# Substitutions in a nanobody designed against RadC

The target was the DNA repair protein RadC from Flavobacteriaceae, possibly a single domain of it. All structures and binding effects described here were inferred by computation, and none was measured.

Target sequence: MFYQNWDIDQLYLQESFKVMLLNNANRVKGIFEVSKGGITGTLVDVRIIFGVALKSMTTAMILAHNHPSGTLKPSMPDRTLTVKIQKAAEFLDIKLLDHLIISPYSEYFSFADEGIL

Starting nanobody: QVQLVESGGGLVQAGGSLRLSCAASESLSSILLMGWFRQAPGPEREFVATIYGRGGTAYYRNSVKGRFTISRDNAKNTVYLQMNNMKPEDTAVYYCAAKPLSDIFTSSDYPYWGQGTQVTVSS

Predicted complex (target, then binder):
């Protein structure tokens, strides 16, 4: 089941932004939904992201959000936010492994795979 | 469902080399996290190496860094663990694990595991 933690109907209707929290073995410790409305509709608060990450003793993270349109290309706000989170993570000794953009059609864009992370 | 089959285990002399393979039933382009874990006699499996994404970003346990190399061959749907300069403490059952994109946001650790392959390093 491709999108077990994502409501499939919401993938067509609404952006949401999630953070996957990982330990040193790249094992998932938890998944935290930061916002509905994604980057274009709701500000992603970096302080909330790192507040949760530090409290859970997280050492690595993956960001993900969906584009209801199915478009996989990151927007400029997507890129700007990713850089901001990456720099904050570096100062806190947390690895930002990737930022994924997910479509309703079982496709994704990976910042890491494209060399822009 | 992802099925994982390990191969390449066996007996090796200390200082020797061995290459493990993990064949996946699905394309590796849909599997974001793969890794090798090992279990010696005792209660816990320990992390050995992981590989992330189609570009193959690798991470290693400190004690194997510089000796072990994880790699992936997307055309063969296979992840490898090249183990060089092996030591008796590397003796364990080695397990392959995977977390595909379809499970990326589950709270579970790695949802898919192989059956394991024994590696024994004699002195």
């Amino acid at each position: 089941m491709f999108y077990q933690n994502w409501d499939i109907d919401q993938l067509y209707l609404q952006e949401s932004f999630k953070v996957m929290l990982l330990n040193n073995a790249n094992r998932v410790k938890g998944i935290f939904e930061v916002s509905k409305g994604g980057i274009t509709g709701t500000l992603v608060d970096v302080r909330i992201i790192f507040g949760v990450a530090l409290k859970s003793m997280t050492t690595a993270m993956i960001l993900a959000h969906n584009h209801p349109s199915g478009t996989l290309k990151p927007s400029m706000p997507d890129r700007t936010l990713t850089v901001k989170i990456q720099k904050a993570a570096e100062f806190l000794d947390i690895k930002l492994l990737d930022h994924l953009i997910i479509s309703p059609y079982s496709e994704y864009f990976s910042f890491a795979d494209e060399g822009i992370l | 469902q992802v099925q994982l089959v390990e191969s390449g285990g066996g007996l090796v002399q200390a200082g020797g080399s061995l290459r493990l393979s993990c064949a996946a039933s699905e394309s590796l382009s849909s599997i974001l996290l793969m890794g090798w874990f090992r279990q010696a006699p005792g209660p816990e499996r320990e992390f050995v190496a992981t590989i992330y994404g189609r570009g193959g970003t690798a991470y290693y346990r400190n004690s194997v860094k510089g000796r072990f190399t994880i790699s992936r061959d997307n055309a063969k749907n296979t992840v490898y663990l090249q183990m060089n300069n092996m030591k008796p403490e590397d003796t364990a059952v080695y397990y392959c694990a995977a977390k595909p994109l379809s499970d990326i946001f589950t709270s579970s650790d790695y949802p898919y595991w192989g059956q394991g392959t024994q590696v024994t390093v004699s002195s």

Both chains are numbered sequentially, without an antibody numbering scheme. In the starting model, the nanobody's CDR3 lay against the target's N-terminus and strand residues including M20, I31 and A64. CDR2 reached target I62, K95, D98 and D113, while residues from the framework and all three CDRs surrounded the target's A25–R27 loop. Each variant was compared with the parent sequence, the best design at that point.

## D109->K

Binder D109, in CDR3, formed a salt bridge with target R27. The D109->K mutant should bind less avidly than the parent sequence, and it was dropped. It could not be placed reliably on the target, plausibly because lysine set one positive charge against another.

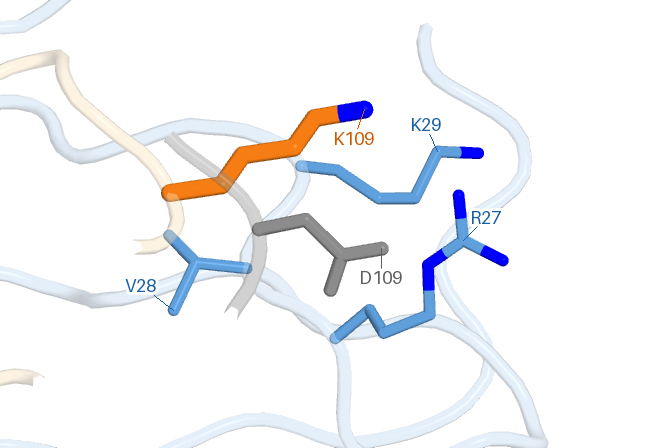
D109->K near target R27, V28 and K29, with the old side chain gray, the new one orange and target residues blue. Each close-up shows one of several predicted models, with close polar atoms joined by dashes; the description keeps to bonds found in a majority of the models.

## Y52->D

Binder Y52, in CDR2, rested against target I62 and D98 and hydrogen-bonded to D98. Judged against the parent sequence, Y52->D conferred greatly diminished predicted binding. No dependable complex emerged. Aspartate probably sacrificed the ring's packing and was repelled by D98.

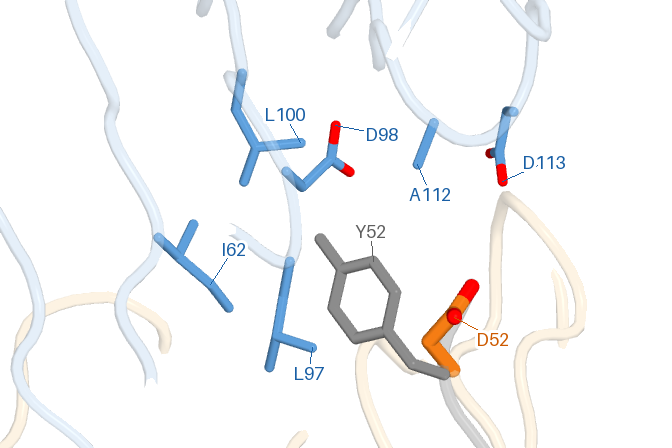
Y52->D laid onto the parent's pose, near target I62, L97 and D98.

## D103->E

Binder D103, in CDR3, only grazed target M1 and Q4. This substitution was predicted to leave binding essentially unchanged and was not kept. Glutamate brushed Q4 alone, suggesting that the extra methylene mattered little at this peripheral position.

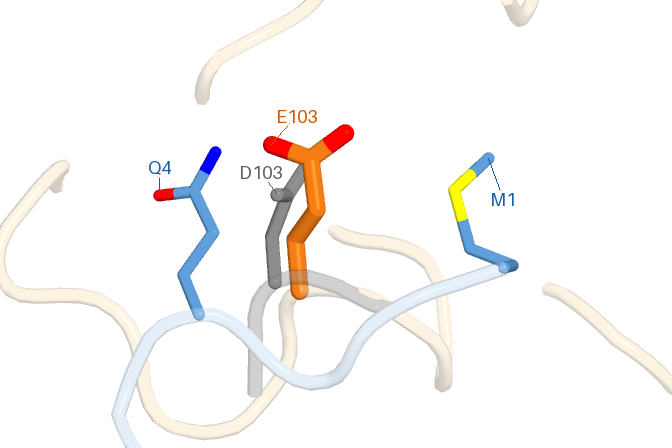
D103->E beside target M1 and Q4.

## Y59->E

Binder Y59, at the end of CDR2, leaned on target K95. Upon Y59->E, the complex was predicted to form far more readily, and this variant became the parent sequence.

E59 made a salt bridge with K95 and touched target N24 and A25. Binder T50 moved its hydrogen bond from target N26 to the A25 backbone, and binder S102 gained a backbone hydrogen bond with target Q4. Pairing the lysine with an opposite charge was the likeliest benefit.

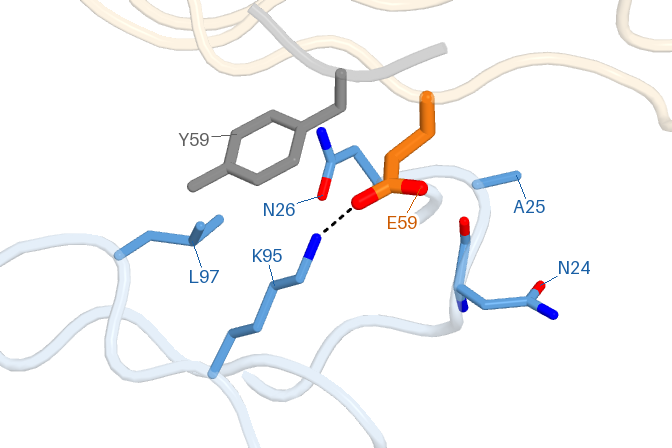
Y59->E near target N24, A25 and K95.

## L33->F + G53->I

Binder L33, in CDR1, contacted target N26, while G53 in CDR2 had no persistent contact. The variant's engagement with the target likely intensified, and both substitutions were carried forward.

F33 reached target L22, I62 and L97 as well as N26, whereas I53 stayed clear of the target. Binder T50 regained its hydrogen bond to N26, and binder R54 formed one to target Y108. A larger ring would suit this hydrophobic patch, but neither substitution was tried alone, so the gain belongs to the pair.

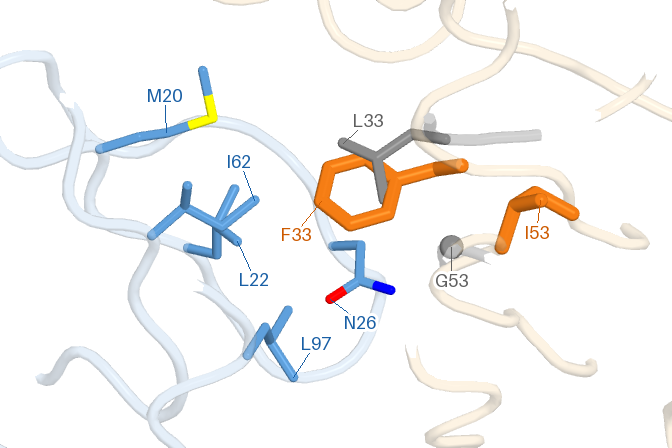
L33->F + G53->I with target L22, N26, I62 and L97.

## T106->W

Binder T106, in CDR3, sat against target Q4. The T106->W mutant should bind much less avidly than the parent sequence. Tryptophan only skimmed target V28 and I31, and neighbouring binder F105 lost its backbone hydrogen bond to target N5. The bulky indole may have disturbed the loop's fit.

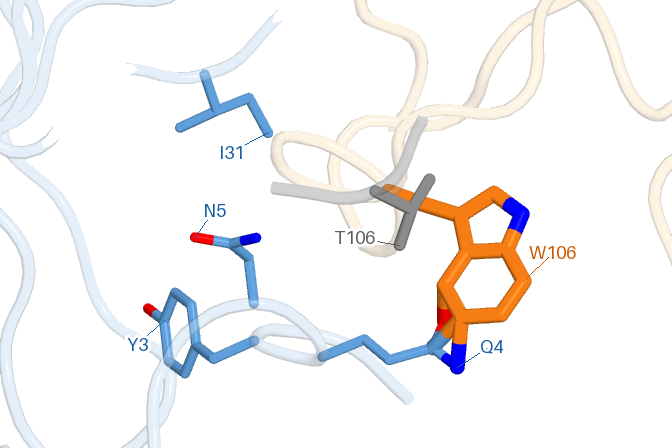
T106->W near target Q4, N5 and I31.

## I104->L

Binder I104, in CDR3, lay against target M20. Relative to the parent sequence, I104->L conferred no appreciable change in predicted binding, so isoleucine stayed. Leucine met target Y3 and L100 instead, while binder F105 picked up target V19 and M20. One set of hydrophobic contacts apparently replaced another of similar value.

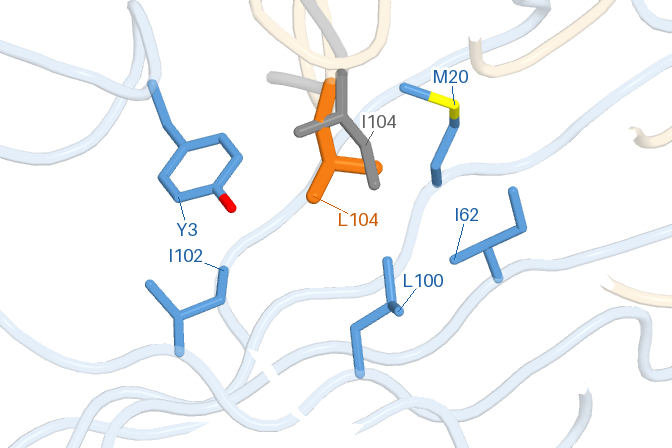
I104->L among target Y3, M20 and L100.

## S29->A + T50->L

Binder S29, in CDR1, made a backbone hydrogen bond to target Y108. T50, in CDR2, touched target A25 and N26 and hydrogen-bonded to N26. The pair was predicted to weaken binding greatly.

A29 hardly reached Y108, and L50 touched N26 without a hydrogen bond. Binder F33 lost N26, and binder Y110 lost its bond to the A25 backbone. Leucine may have crowded this polar loop, although the two substitutions were not separated.

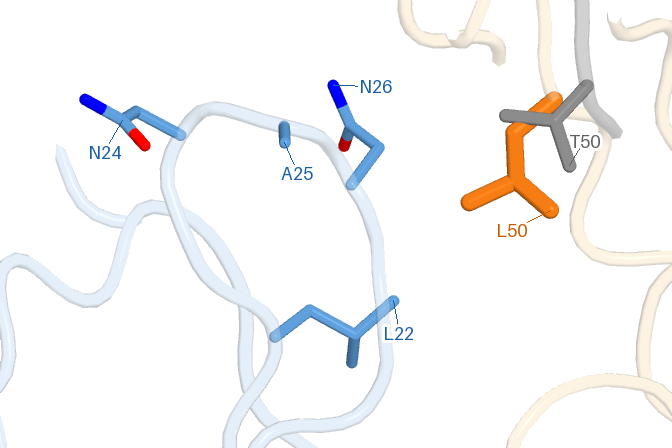
T50->L beside target N24, A25 and N26.

## E59->L + D109->A

Binder E59 contacted target N24 and formed a salt bridge with K95. D109 now lay against target R27 and hydrogen-bonded to the V28 backbone. With both substitutions, the modelled complex formed less readily.

L59 still touched K95 but could not pair with its charge, and A109 made only glancing contact with R27 and V28. Binder T50 and Y110 also lost their hydrogen bonds to the target loop. Removing either carboxylate could have contributed.

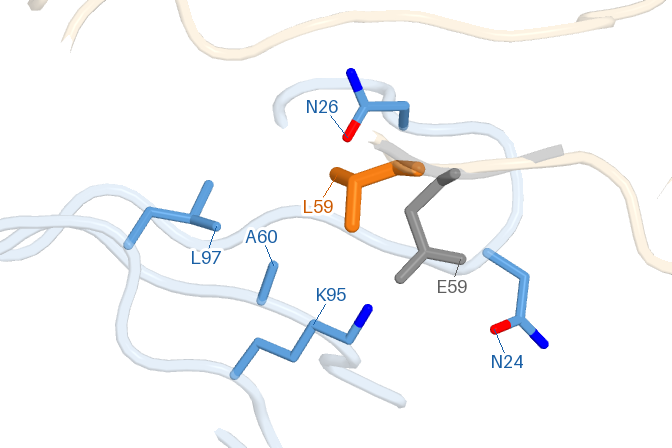
E59->L near target N24, K95 and L97.

## S29->I

Binder S29 reached target Y108 through a backbone hydrogen bond. The S29->I variant's engagement with the target likely remained steady, and serine was retained. Isoleucine only brushed Y108, suggesting that the bond contributed little.

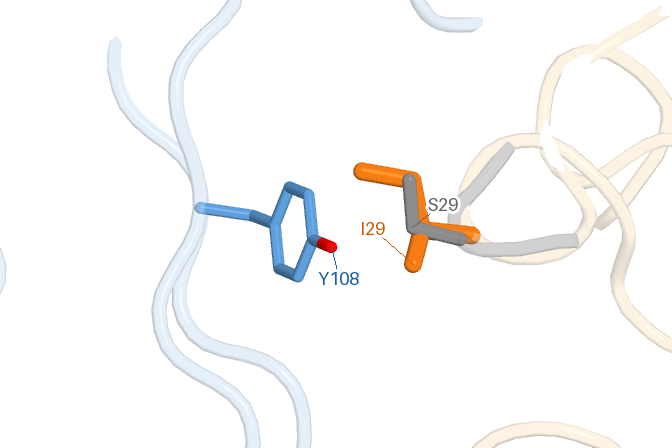
S29->I beside target Y108.

## Y110->G

Binder Y110, in CDR3, covered target N26 and R27 and hydrogen-bonded to the A25 backbone. The Y110->G mutant should bind far less avidly than the parent sequence.

Glycine made no lasting contact. Binder D109 lost its packing against R27, and F105 lost its hydrogen bond to target N5. The tyrosine probably both gripped the target loop and steadied CDR3, which flexible glycine could not do.

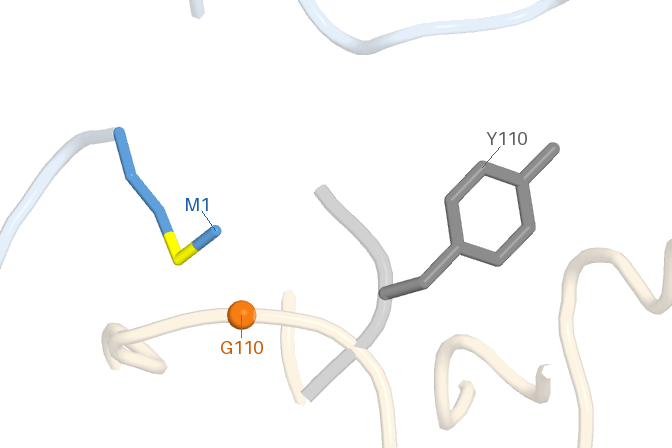
Y110->G with target M1, the old binder laid onto the new pose.

## T57->D

Binder T57, in CDR2, touched target L97. Against the parent sequence, T57->D conferred essentially no change in predicted binding and was not adopted. D57 kept L97 and added a salt bridge with target K95, but binder E59 lost its packing against that lysine. The two carboxylates may have been sharing one partner.

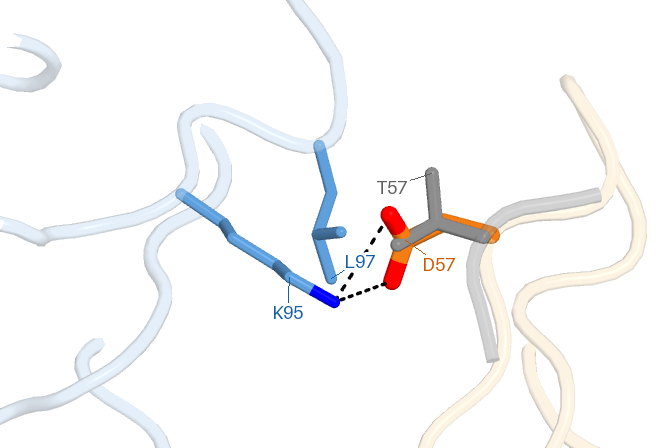
T57->D near target K95 and L97.

## Y52->D in the updated parent

Binder Y52 now contacted target L97 as well as I62 and D98, and still hydrogen-bonded to D98. The substitution was again predicted to weaken binding severely. No credible docked arrangement resulted, consistent with a poor match between aspartate and a hydrophobic site bordered by an acid.

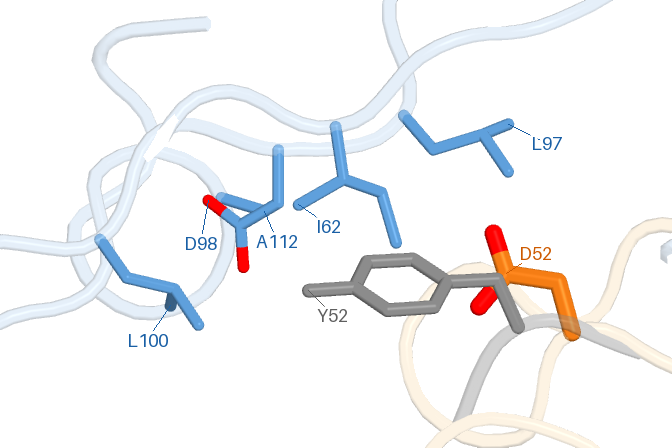
Y52->D with target I62, L97 and D98.

## L32->R + G55->Y

Binder L32, in CDR1, rested on target I62, and G55 in CDR2 scarcely touched target A112. With the pair in place, the complex was expected to form far less readily. Its geometry was too uncertain to read contacts from. A charge against I62 or a large ring replacing glycine could each have been responsible.

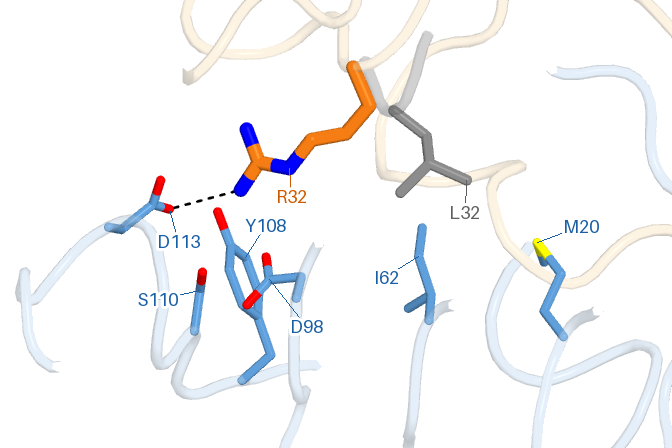
L32->R near target M20, I62 and D98.

## R54->L

Binder R54, in CDR2, lay against target Y108 and D113 and hydrogen-bonded to Y108. Its original salt bridge with D113 was no longer present. The R54->L variant's engagement with the target likely intensified, and it became the parent sequence.

L54 kept only the packing against Y108. A compact nonpolar side chain may suit that ring better than a flexible, charged one, but the contacts alone did not explain the gain.

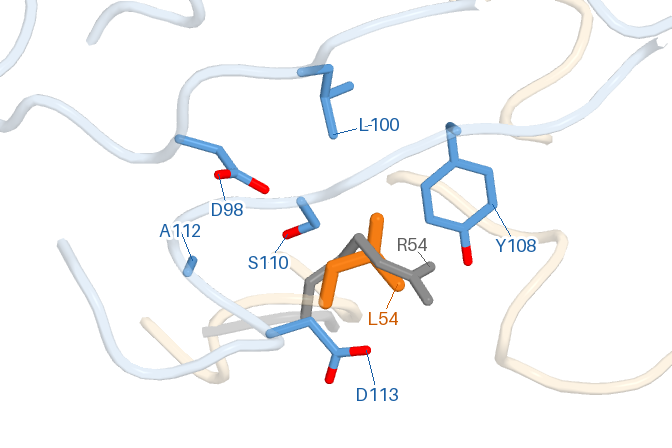
R54->L near target L100, Y108 and D113.

## Y52->F + L54->W

Binder Y52 contacted target I62, L97 and D98, with a hydrogen bond to D98, while L54 touched target Y108. This double mutant should bind much less avidly than the parent sequence. It could not be positioned with confidence. Phenylalanine lacks the hydroxyl and tryptophan may have been too large, but their effects could not be separated.

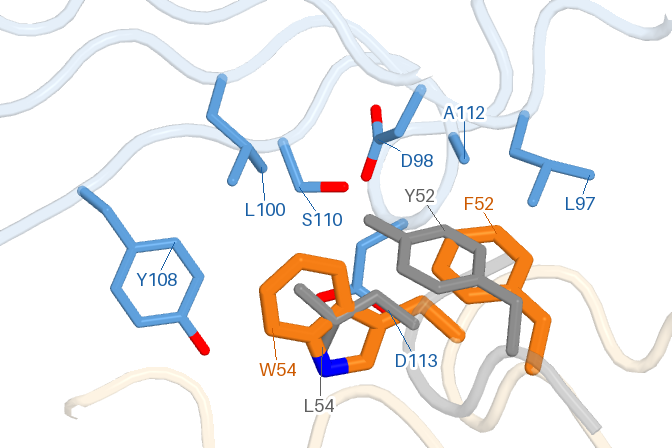
Y52->F + L54->W near target L97, D98 and Y108.

## The final design

The best design carried L33->F + G53->I + R54->L + Y59->E. It was predicted to bind far better than the starting nanobody, with a confidently modelled interface.

Final sequence: QVQLVESGGGLVQAGGSLRLSCAASESLSSILFMGWFRQAPGPEREFVATIYILGGTAEYRNSVKGRFTISRDNAKNTVYLQMNNMKPEDTAVYYCAAKPLSDIFTSSDYPYWGQGTQVTVSS

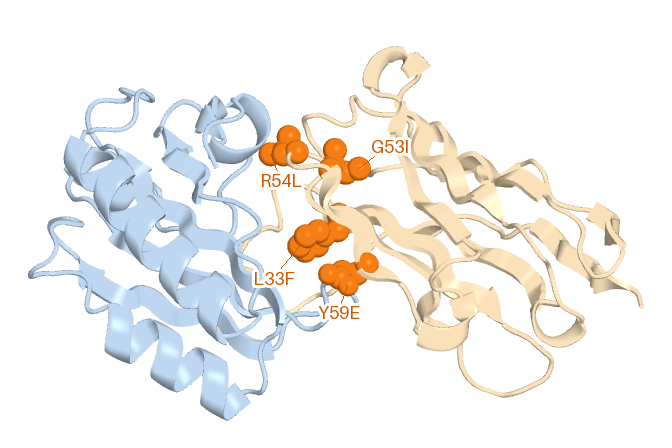
The final complex, with the target pale blue, the binder pale orange and side chains differing from the start as orange spheres.

## What this target wants from a binder

The predictions favor nonpolar cover over the target's hydrophobic strands. In the final model, binder L32 and F33 (introduced with I53) met target I62, with F33 extending to L22 and L97. Binder L54 and L101 met target Y108, I104 met M20, and F105 reached W6, I31 and A64.

Around that surface, the predictions favor specific polar partners: tyrosine at binder 52 for target D98, tyrosine at 110 for the A25 backbone, and acids at 59 and 109 beside K95 and R27. Small, polar T50 accompanied N26.

They argue against aspartate at binder 52, lysine at 109, tryptophan at 106 and glycine at 110. The substitutions tried singly at 29, 57, 103 and 104 made little predicted difference, even when one supplied another salt bridge.